Student: The binder covers a patch of strands and bordering loops on a CARDB domain-containing protein from Haloarcula, where aromatic and aliphatic side chains lie among many acidic ones.

The target is: MQLTNTGSTTQEFEFTVTVDRETVYEETHTVAADEDGATVELDDALPDRQGTITIATTIAGTDISEETTFDDDNCYDVIVEYTGDNVVHWQSGSSDCDAFQ

The starting antibody Fv is: VH: QVQLVESGGGVVQPGRSLRLSCAASGFTLRYYRMHWVRQAPGKGLEWVALIFLGSGYKYYSDSVKGRFTISRDNSKNTLYLQLKSLRPDDTAVYYCVGERFGSSRQLLQHWGQGTLVTVSS VL: DIQMTQSPSSLSASIGDRVTITCRASRHINNNLNWYQHKPGRAPKLLIYEASKLYAGVPSRFSGSGSGTDFTFTISSLQPEDFATYYCQQSFSWISAFGGGTKVDIK

A model of the two together, with the target as the first chain:
């Protein structure tokens, strides 16, 4: 899972992972601005248990936020991107289910 | 009004390289996830490649992985596809495709008219 | 990678007929399936997204249903402008795929 900033200014990403309404990750990450997208990798944010998974991102000091819920048995890869105007949770189904099995 | 115009197609021999370009107007390429899709003569549509808004994330179909490279130049508002080690079965019309703005659902909404690549000896 | 099996590969129909096309995914993809219309010499046109949602400006005679692995696209009453090739596309993985297409011809 990765946080990416393709905006024009450095941002703080307030990032939360919830499994079955229990918060299992909650951190704020500083992500520098870069035209090609500066990236912060979150190796320990992925839950290693099954359940309804909700990820939430807020850009600190703004009203910009996004929330995505995964409540099926599928595995997902996620990229969180600040575009300068919004946050997008890019999601892909994956054949590699290590984090979601 | 969105326009995508592909160029750089032509006839090439097997094993050669070619670079396709896609000039965008009416939208700022930087804000769109972009794709290439191709159609071989008499065949269906085949998805080829995807590049994210940042240039660091790129994905390819198995049929082209290791041979094709998708890229973009946001200062020129232009998408590229570098085709290397071309084979006869790469013969196709190549479409530049933009996703719908603000969607994460891979809605292939904005299509160019295509550029023809013919690989033959 | 996810394979999409579309059937039939072609069909013939008359104006006013109900047309049904199916698409099967090689794995569970929830509702992450889109349908496109493609006419020769034109760019493909998005018709249906999220398996069943009608894209803006698309006539209501077009519909989609299904979830998981099995999906159906229907034209309730075929019109002259509907003779085209139709494709499903999985949007579940970033490595996307189209079905083989279904050519709808006049009978």
């Amino acid at each position: 899972m990765q946080l990416t900033n393709t905006g024009s200014t450095t941002q703080e990403f307030e990032f939360t992972v919830t499994v079955d309404r229990e918060t299992v990750y909650e951190e704020t990450h500083t992500v520098a601005a870069d035209e090609d997208g500066a990236t912060v990798e979150l190796d320990d944010a992925l839950p290693d248990r099954q359940g309804t998974i909700t990820i939430a991102t807020t850009i600190a000091g703004t009203d910009i936020s996004e929330e995505t819920t995964f409540d099926d048995d599928n595995c997902y890869d996620v990229i969180v991107e600040y575009t300068g105007d919004n946050v997008v949770h890019w999601q892909s189904g994956s054949s590699d289910c290590d984090a979601f099995q | 009004q969105v326009q995508l115009v592909e160029s750089g197609g032509g006839v090439v021999q097997p094993g050669r390289s070619l670079r396709l370009s896609c000039a965008a107007s009416g939208f700022t390429l930087r804000y769109y996830r972009m794709h290439w899709v191709r159609q071989a003569p008499g065949k269906g549509l085949e998805w080829v490649a995807l590049i994210f808004l940042g240039s660091g994330y790129k994905y390819y179909s198995d049929s082209v992985k290791g041979r094709f490279t998708i890229s973009r130049d946001n200062s020129k508002n232009t998408l590229y596809l570098q085709l290397k080690s071309l084979r006869p079965d790469d013969t196709a019309v190549y479409y530049c495709v933009g996703e719908r703005f603000g969607s994460s659902r891979q809605l292939l909404q904005h299509w160019g008219q295509g550029t023809l690549v013919t690989v033959s000896s | 990678d996810i394979q999409m099996t579309q059937s039939p590969s072609s069909l013939s129909a008359s104006i006013g007929d109900r047309v049904t096309i199916t698409c099967r995914a090689s794995r569970h993809i929830n509702n992450n399936l889109n349908w496109y219309q493609h006419k020769p010499g034109r760019a493909p046109k998005l018709l249906i997204y999220e398996a069943s949602k009608l894209y803006a400006g698309v006539p209501s005679r077009f519909s989609g249903s299904g979830s998981g692995t099995d999906f159906t696209f229907t034209i309730s009453s075929l019109q002259p402008e509907d003779f085209a090739t139709y494709y499903c596309q999985q949007s579940f993985s970033w490595i996307s795929a189209f079905g083989g297409g279904t050519k709808v011809d006049i009978k």

Tutor: Every structure, gain, loss and tie here is a computed estimate, not a measurement. Numbering runs sequentially along each chain. Binder residues carry VH or VL; unlabelled residues are the target's. Each design modifies the best so far, its parent.

Student: Do VH F52Y, VH L53R and VH G56K, all in CDR-H2, damage the interface?

Tutor: Yes, predicted binding suffers. VH Y52 still rests on I79 and W90, and VH K56 only grazes the target. VH R53 gains an E81 salt bridge but gives up leucine's W90 contact, and two VL hydrogen bonds disappear.

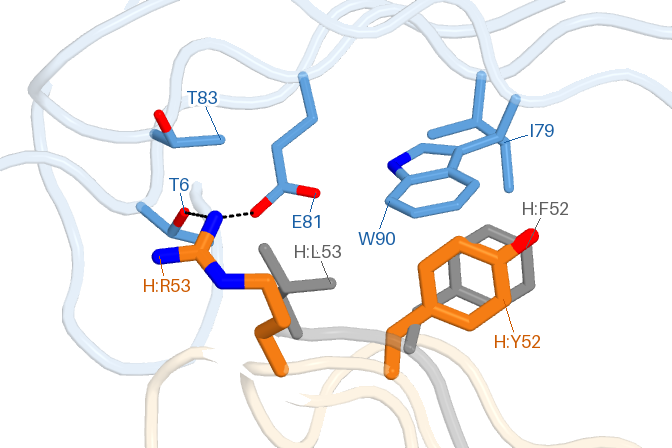
VH L53R and VH F52Y, old side chains gray and new orange, with target T6, I79, E81, T83 and W90 in blue. Each close-up shows one of several predicted models, with close polar atoms joined by dashes; only those that persist from model to model count as bonds in the text.

Student: How does binding shift, if at all, with VH Y57N and VL N32Y?

Tutor: Upward, by prediction, making this the parent. The smaller VH N57 keeps the Q2 hydrogen bond and I79 contact, dropping the T39 bond. In CDR-L1, VL Y32 newly brushes Y76 and Q91, while VH R105 gains a Q91 hydrogen bond. Neither change alone can be credited.

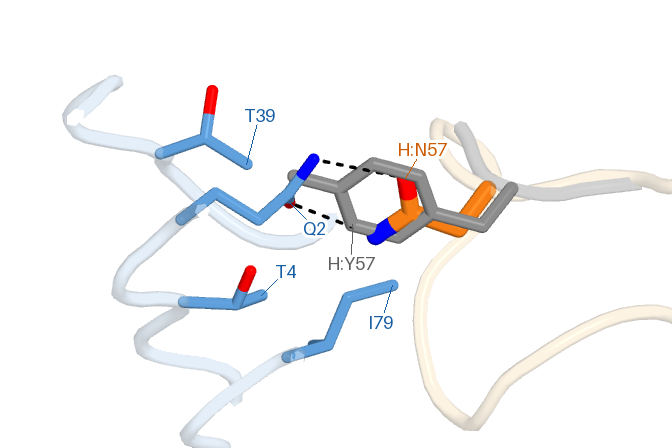
VH Y57N with target Q2, T4, T39 and I79.

Student: Which way does affinity move with VH R33I and VH L53N?

Tutor: Downward, as modelled. VH I33, in CDR-H1, still meets W90. VH N53 replaces packing against E81 and T83 with an E81 hydrogen bond, possibly a poor exchange.

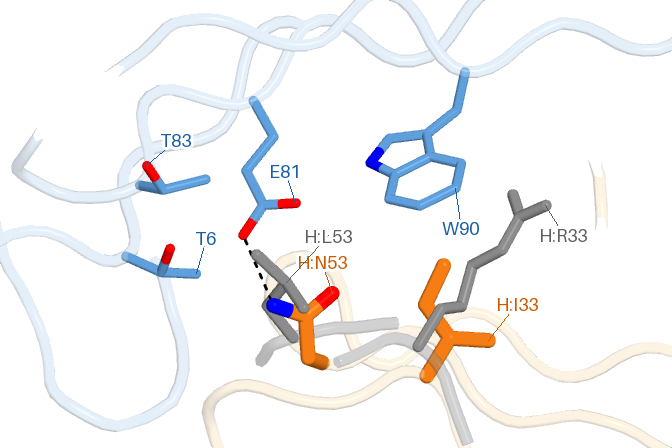
VH L53N and VH R33I with target E81, T83 and W90.

Student: Does the design with VH L53I and VH S55G bind more tightly than the parent?

Tutor: No, about as tightly in the prediction, so the parent stays. VH I53 sits more loosely against E81 and T83, and VH G55 loses a backbone hydrogen bond with D36. Both losses seem tolerable.

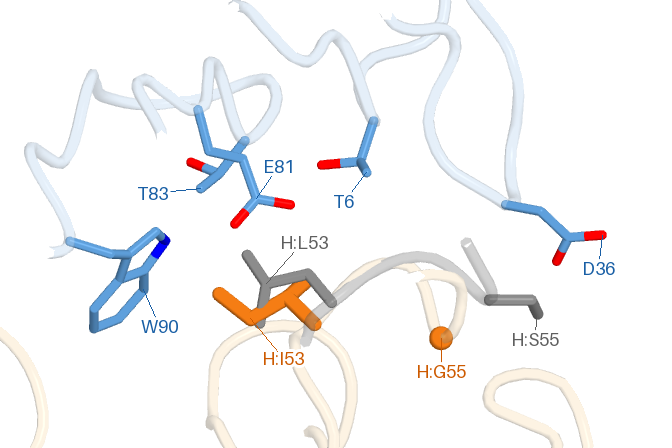
VH L53I and VH S55G with target D36, E81 and T83.

Student: Are VH Y31E and VH L53R deleterious?

Tutor: Yes, the predicted loss is large. VH E31 loses tyrosine's hydrogen bond to D85, perhaps because the two acids repel. VH R53 trades E81 and T83 packing for bonds to the T6 and T83 backbone, and the binder shifts.

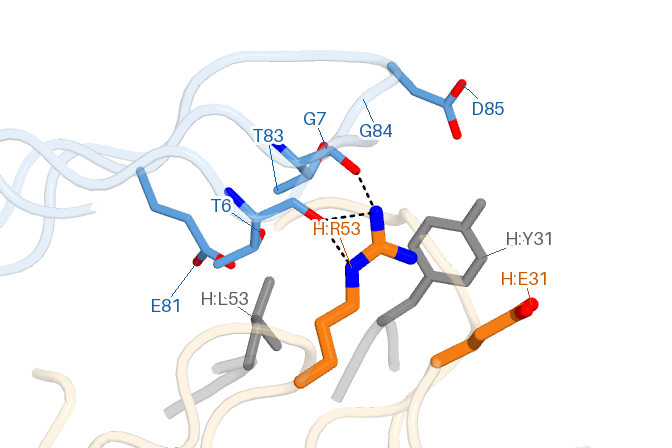
VH L53R and VH Y31E with target T6, E81, T83 and D85.

Student: What do VH Y31H and VH F52L do to affinity?

Tutor: They reduce the computed affinity. The D85 hydrogen bond goes again, and VH L52 reaches W90 but not I79, suggesting that phenylalanine's ring spans the pair better.

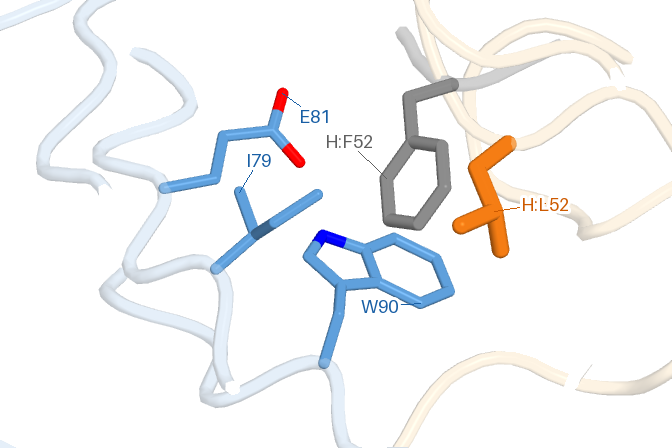
VH F52L with target I79, E81 and W90.

Student: Do VH R30H, VH F52M and VH S55D harm the interface?

Tutor: Yes, predicted binding suffers badly, and the binder moves. VH H30 loses arginine's hydrogen bonds to the T6 and T83 backbone, and VH M52 loses I79. VH D55 lets go of D36, plausibly through charge repulsion.

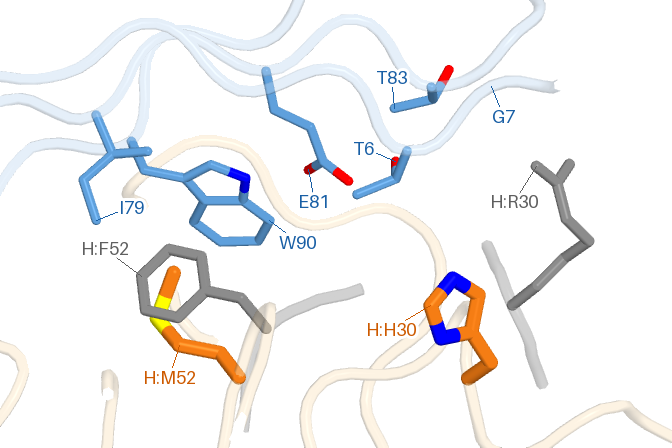
VH F52M and VH R30H with target T6, I79, T83 and W90.

Student: How does binding shift with VH F52L and VH F101Y?

Tutor: It is expected to fall. VH L52 leaves W90 and only skims I79. In CDR-H3, VH Y101 keeps W90 but loses V88, so thinner hydrophobic packing may be responsible.

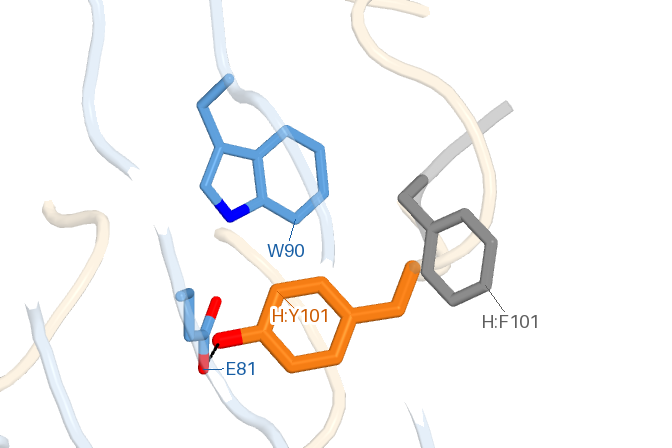
VH F101Y with target E81 and W90, the old binder overlaid on the new pose.

Student: Which direction does affinity take with VH F52P and VL Y32K?

Tutor: Steeply downward, by prediction. VH P52 retains I79 but loses W90, VL K32 no longer brushes Y76 and Q91, and the binder repositions. Removing two aromatic rings probably costs packing, and proline may strain the loop.

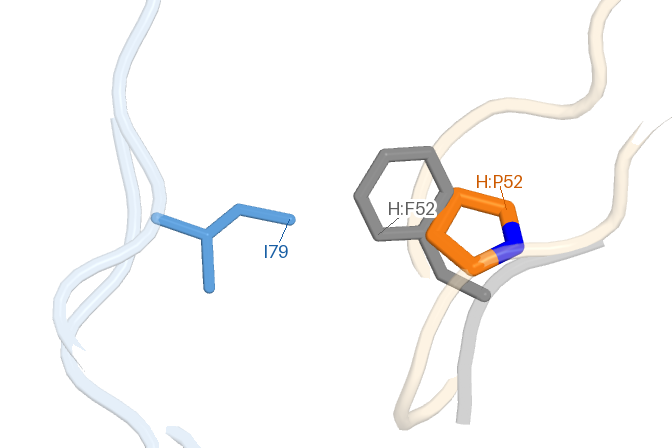
VH F52P with target I79, the old binder overlaid on the new pose.

Student: Do VH F52L and VL W94Y give tighter binding than the parent?

Tutor: No, predicted binding is far weaker, with no reliable placement from which to read new contacts. In the parent, VL W94 of CDR-L3 lies across D77, V78, I79, W90, Q91 and S92. Tyrosine may be too small to cover both strands.

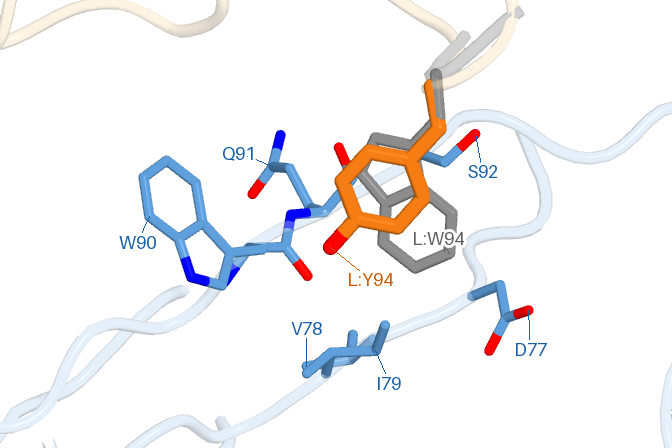
VL W94Y overlaid on the parent's pose, with target D77 to I79 and W90 to S92.

Student: Are VH R33E, VH L53W and VL R27F deleterious?

Tutor: Yes, severely so as modelled, and the binder's position becomes uncertain. The original residues respectively contact W90, pack against E81 and T83, and hydrogen-bond to N74 and S94. Losing two arginines while adding an acid may suit this acidic surface poorly.

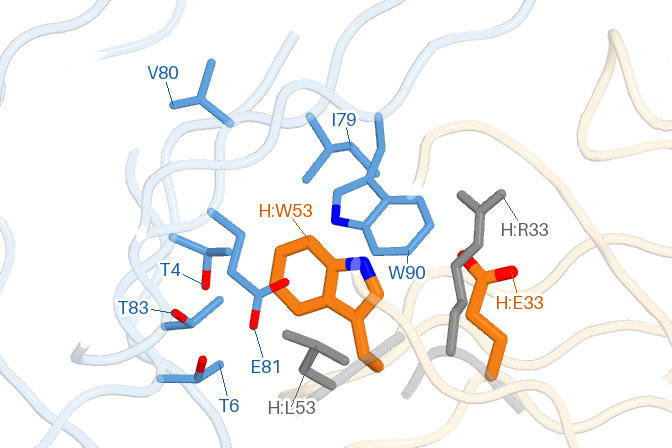
VH L53W and VH R33E with target I79, E81, T83 and W90.

Student: What do VH R30S and VL N30H do to affinity?

Tutor: They greatly reduce predicted affinity, leaving no trustworthy arrangement. In the parent, VH R30 hydrogen-bonds to the T6 and T83 backbone and VL N30 to D72, so both may be polar anchors.

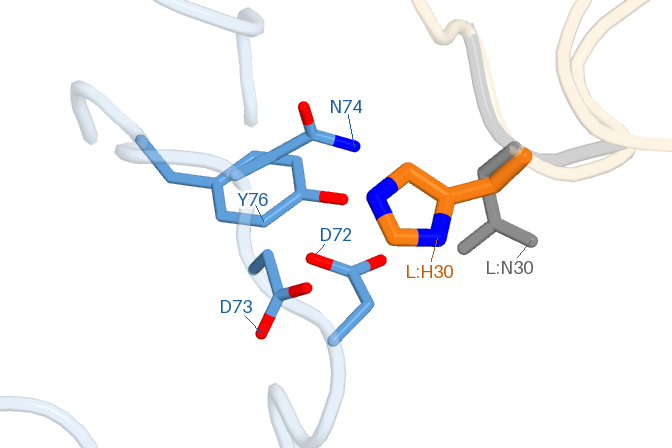
VL N30H overlaid on the parent's pose, with target D72, N74 and Y76.

Student: Do VH G56R and VH R100Y damage the interface?

Tutor: No, predicted binding benefits, and this becomes the parent. Where glycine hardly reaches D36, VH R56 lies against D36 and G37, hydrogen-bonds to their backbone and forms a salt bridge with D34. VH position 100 makes no lasting contact either way, so pairing arginine with the acidic loop is the likelier, though unisolated, cause.

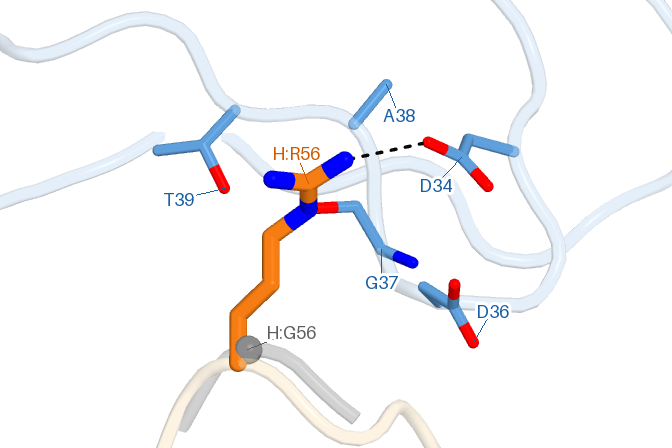
VH G56R with target D34, D36 and G37.

Student: How does binding shift with VH G102D, VH R105G and VH Q109E, all in CDR-H3?

Tutor: Upward, as computed, and all three carry forward. VH D102 just reaches N86, VH G105 gives up Q91, and VH position 109 stays out of contact, which doesn't explain the gain. It may be indirect: VH Y31 now meets T83, VH F52 meets E81, and the VH L53 backbone hydrogen-bonds to E81.

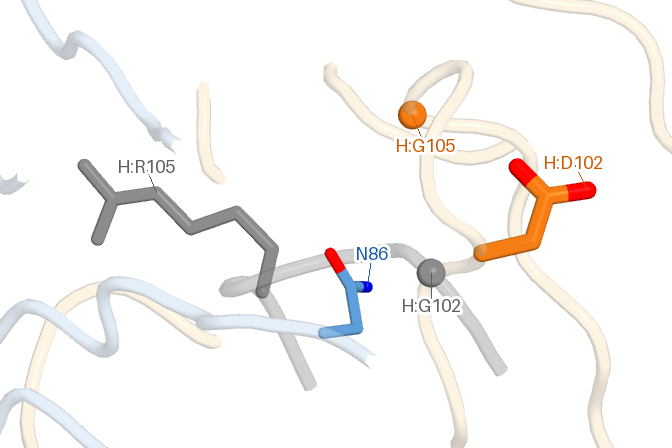
VH R105G and VH G102D with target N86, the old binder overlaid on the new pose.

Student: Which way does affinity move with VH Y31L and VH S55Y?

Tutor: Far downward in the prediction, with the binder displaced. VH L31 loses T83 and has no hydroxyl to offer D85. VH Y55 loses serine's hydrogen bonds to D36, perhaps being too bulky there.

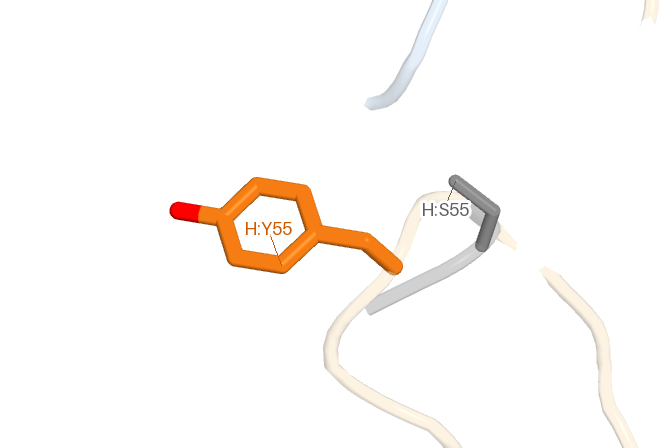
VH S55Y, the old binder overlaid on the new pose, with no target residue near enough to draw.

Student: Does the design with VH F52N, VH R56G and VL S93D bind more tightly than the parent?

Tutor: No, less tightly as modelled, and it sits differently. VH N52 keeps I79 but loses E81 and W90, while VH G56 forfeits the D34 salt bridge and G37 hydrogen bond. VL D93, like serine, merely grazes S92.

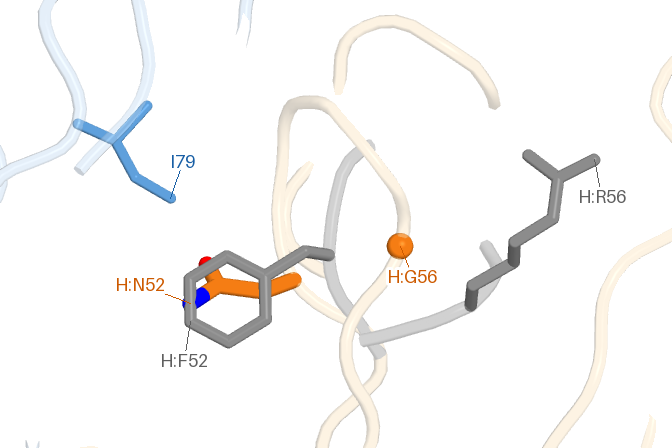
VH F52N and VH R56G with target I79, the old binder overlaid on the new pose.

Student: Are VH R33T and VH G54R deleterious?

Tutor: Yes, strongly, by prediction. VH T33 still touches W90. VH R54 gains an E35 salt bridge and bonds to the N5 and A33 backbone, but loses glycine's backbone bond to E81. Its neighbours VH F52, VH L53 and VH S55 each lose a contact, suggesting that this turn fits best with glycine.

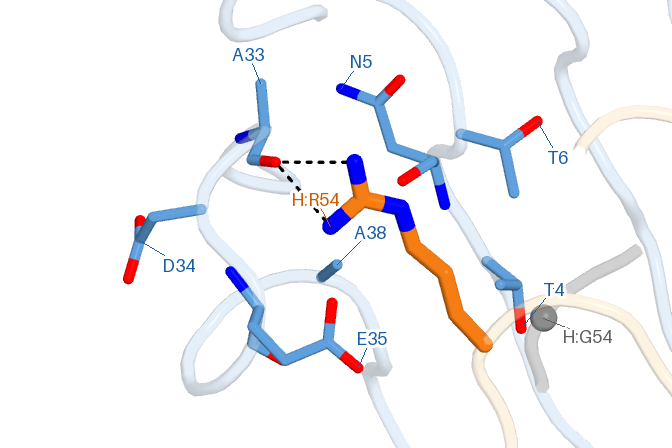
VH G54R with target T4, N5, A33 and E35.

Student: What do VH L53F and VH Y59S do to affinity?

Tutor: They lower the expected affinity. VH F53 keeps leucine's contacts and adds V88 and W90, while VH S59 loses only a faint touch on I79. The contacts don't explain this result.

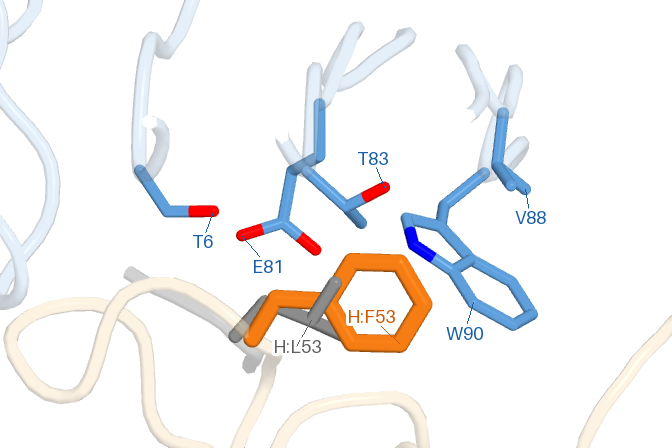
VH L53F with target E81, T83, V88 and W90.

Student: Which design is best overall?

Tutor: The one combining VH Y57N and VL N32Y, then VH G56R and VH R100Y, then VH G102D, VH R105G and VH Q109E. Its predicted binding is far better than the start's, and its interface is modelled with confidence.

Its sequence is: VH: QVQLVESGGGVVQPGRSLRLSCAASGFTLRYYRMHWVRQAPGKGLEWVALIFLGSRNKYYSDSVKGRFTISRDNSKNTLYLQLKSLRPDDTAVYYCVGEYFDSSGQLLEHWGQGTLVTVSS VL: DIQMTQSPSSLSASIGDRVTITCRASRHINNYLNWYQHKPGRAPKLLIYEASKLYAGVPSRFSGSGSGTDFTFTISSLQPEDFATYYCQQSFSWISAFGGGTKVDIK

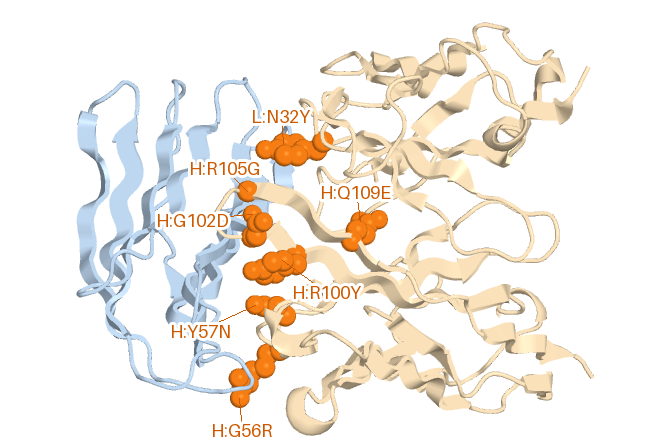
The whole final complex, target pale blue and binder pale orange, with side chains that differ from the start as orange spheres.

Student: What does this target want from a binder?

Tutor: The predictions favor aromatic rings over the strands: VH F52 and VL W94 across I79 and W90, VH F101 on W90, and VL Y32 and VL F92 against Y76. VH R33 also lies on W90, and VH L53 on E81 and T83.

Around that core they favor polar partners: VH R30 for the T6 and T83 backbone, VH Y31 for D85, VH N57 for Q2 and VL N30 for D72. In CDR-H2, small VH G54 and VH S55 hydrogen-bond to E81 and D36, while VH R56 reaches D34.

Since changes come in groups, individual preferences remain inferences. Still, the predictions argue against replacing VH F52, shrinking VL W94, removing the polar anchors, crowding VH positions 54 and 55, or putting acids opposite D36 and D85. Nor do they reward every salt bridge: positive charge seems to help this acidic target's binder where it leaves the neighbouring contacts intact.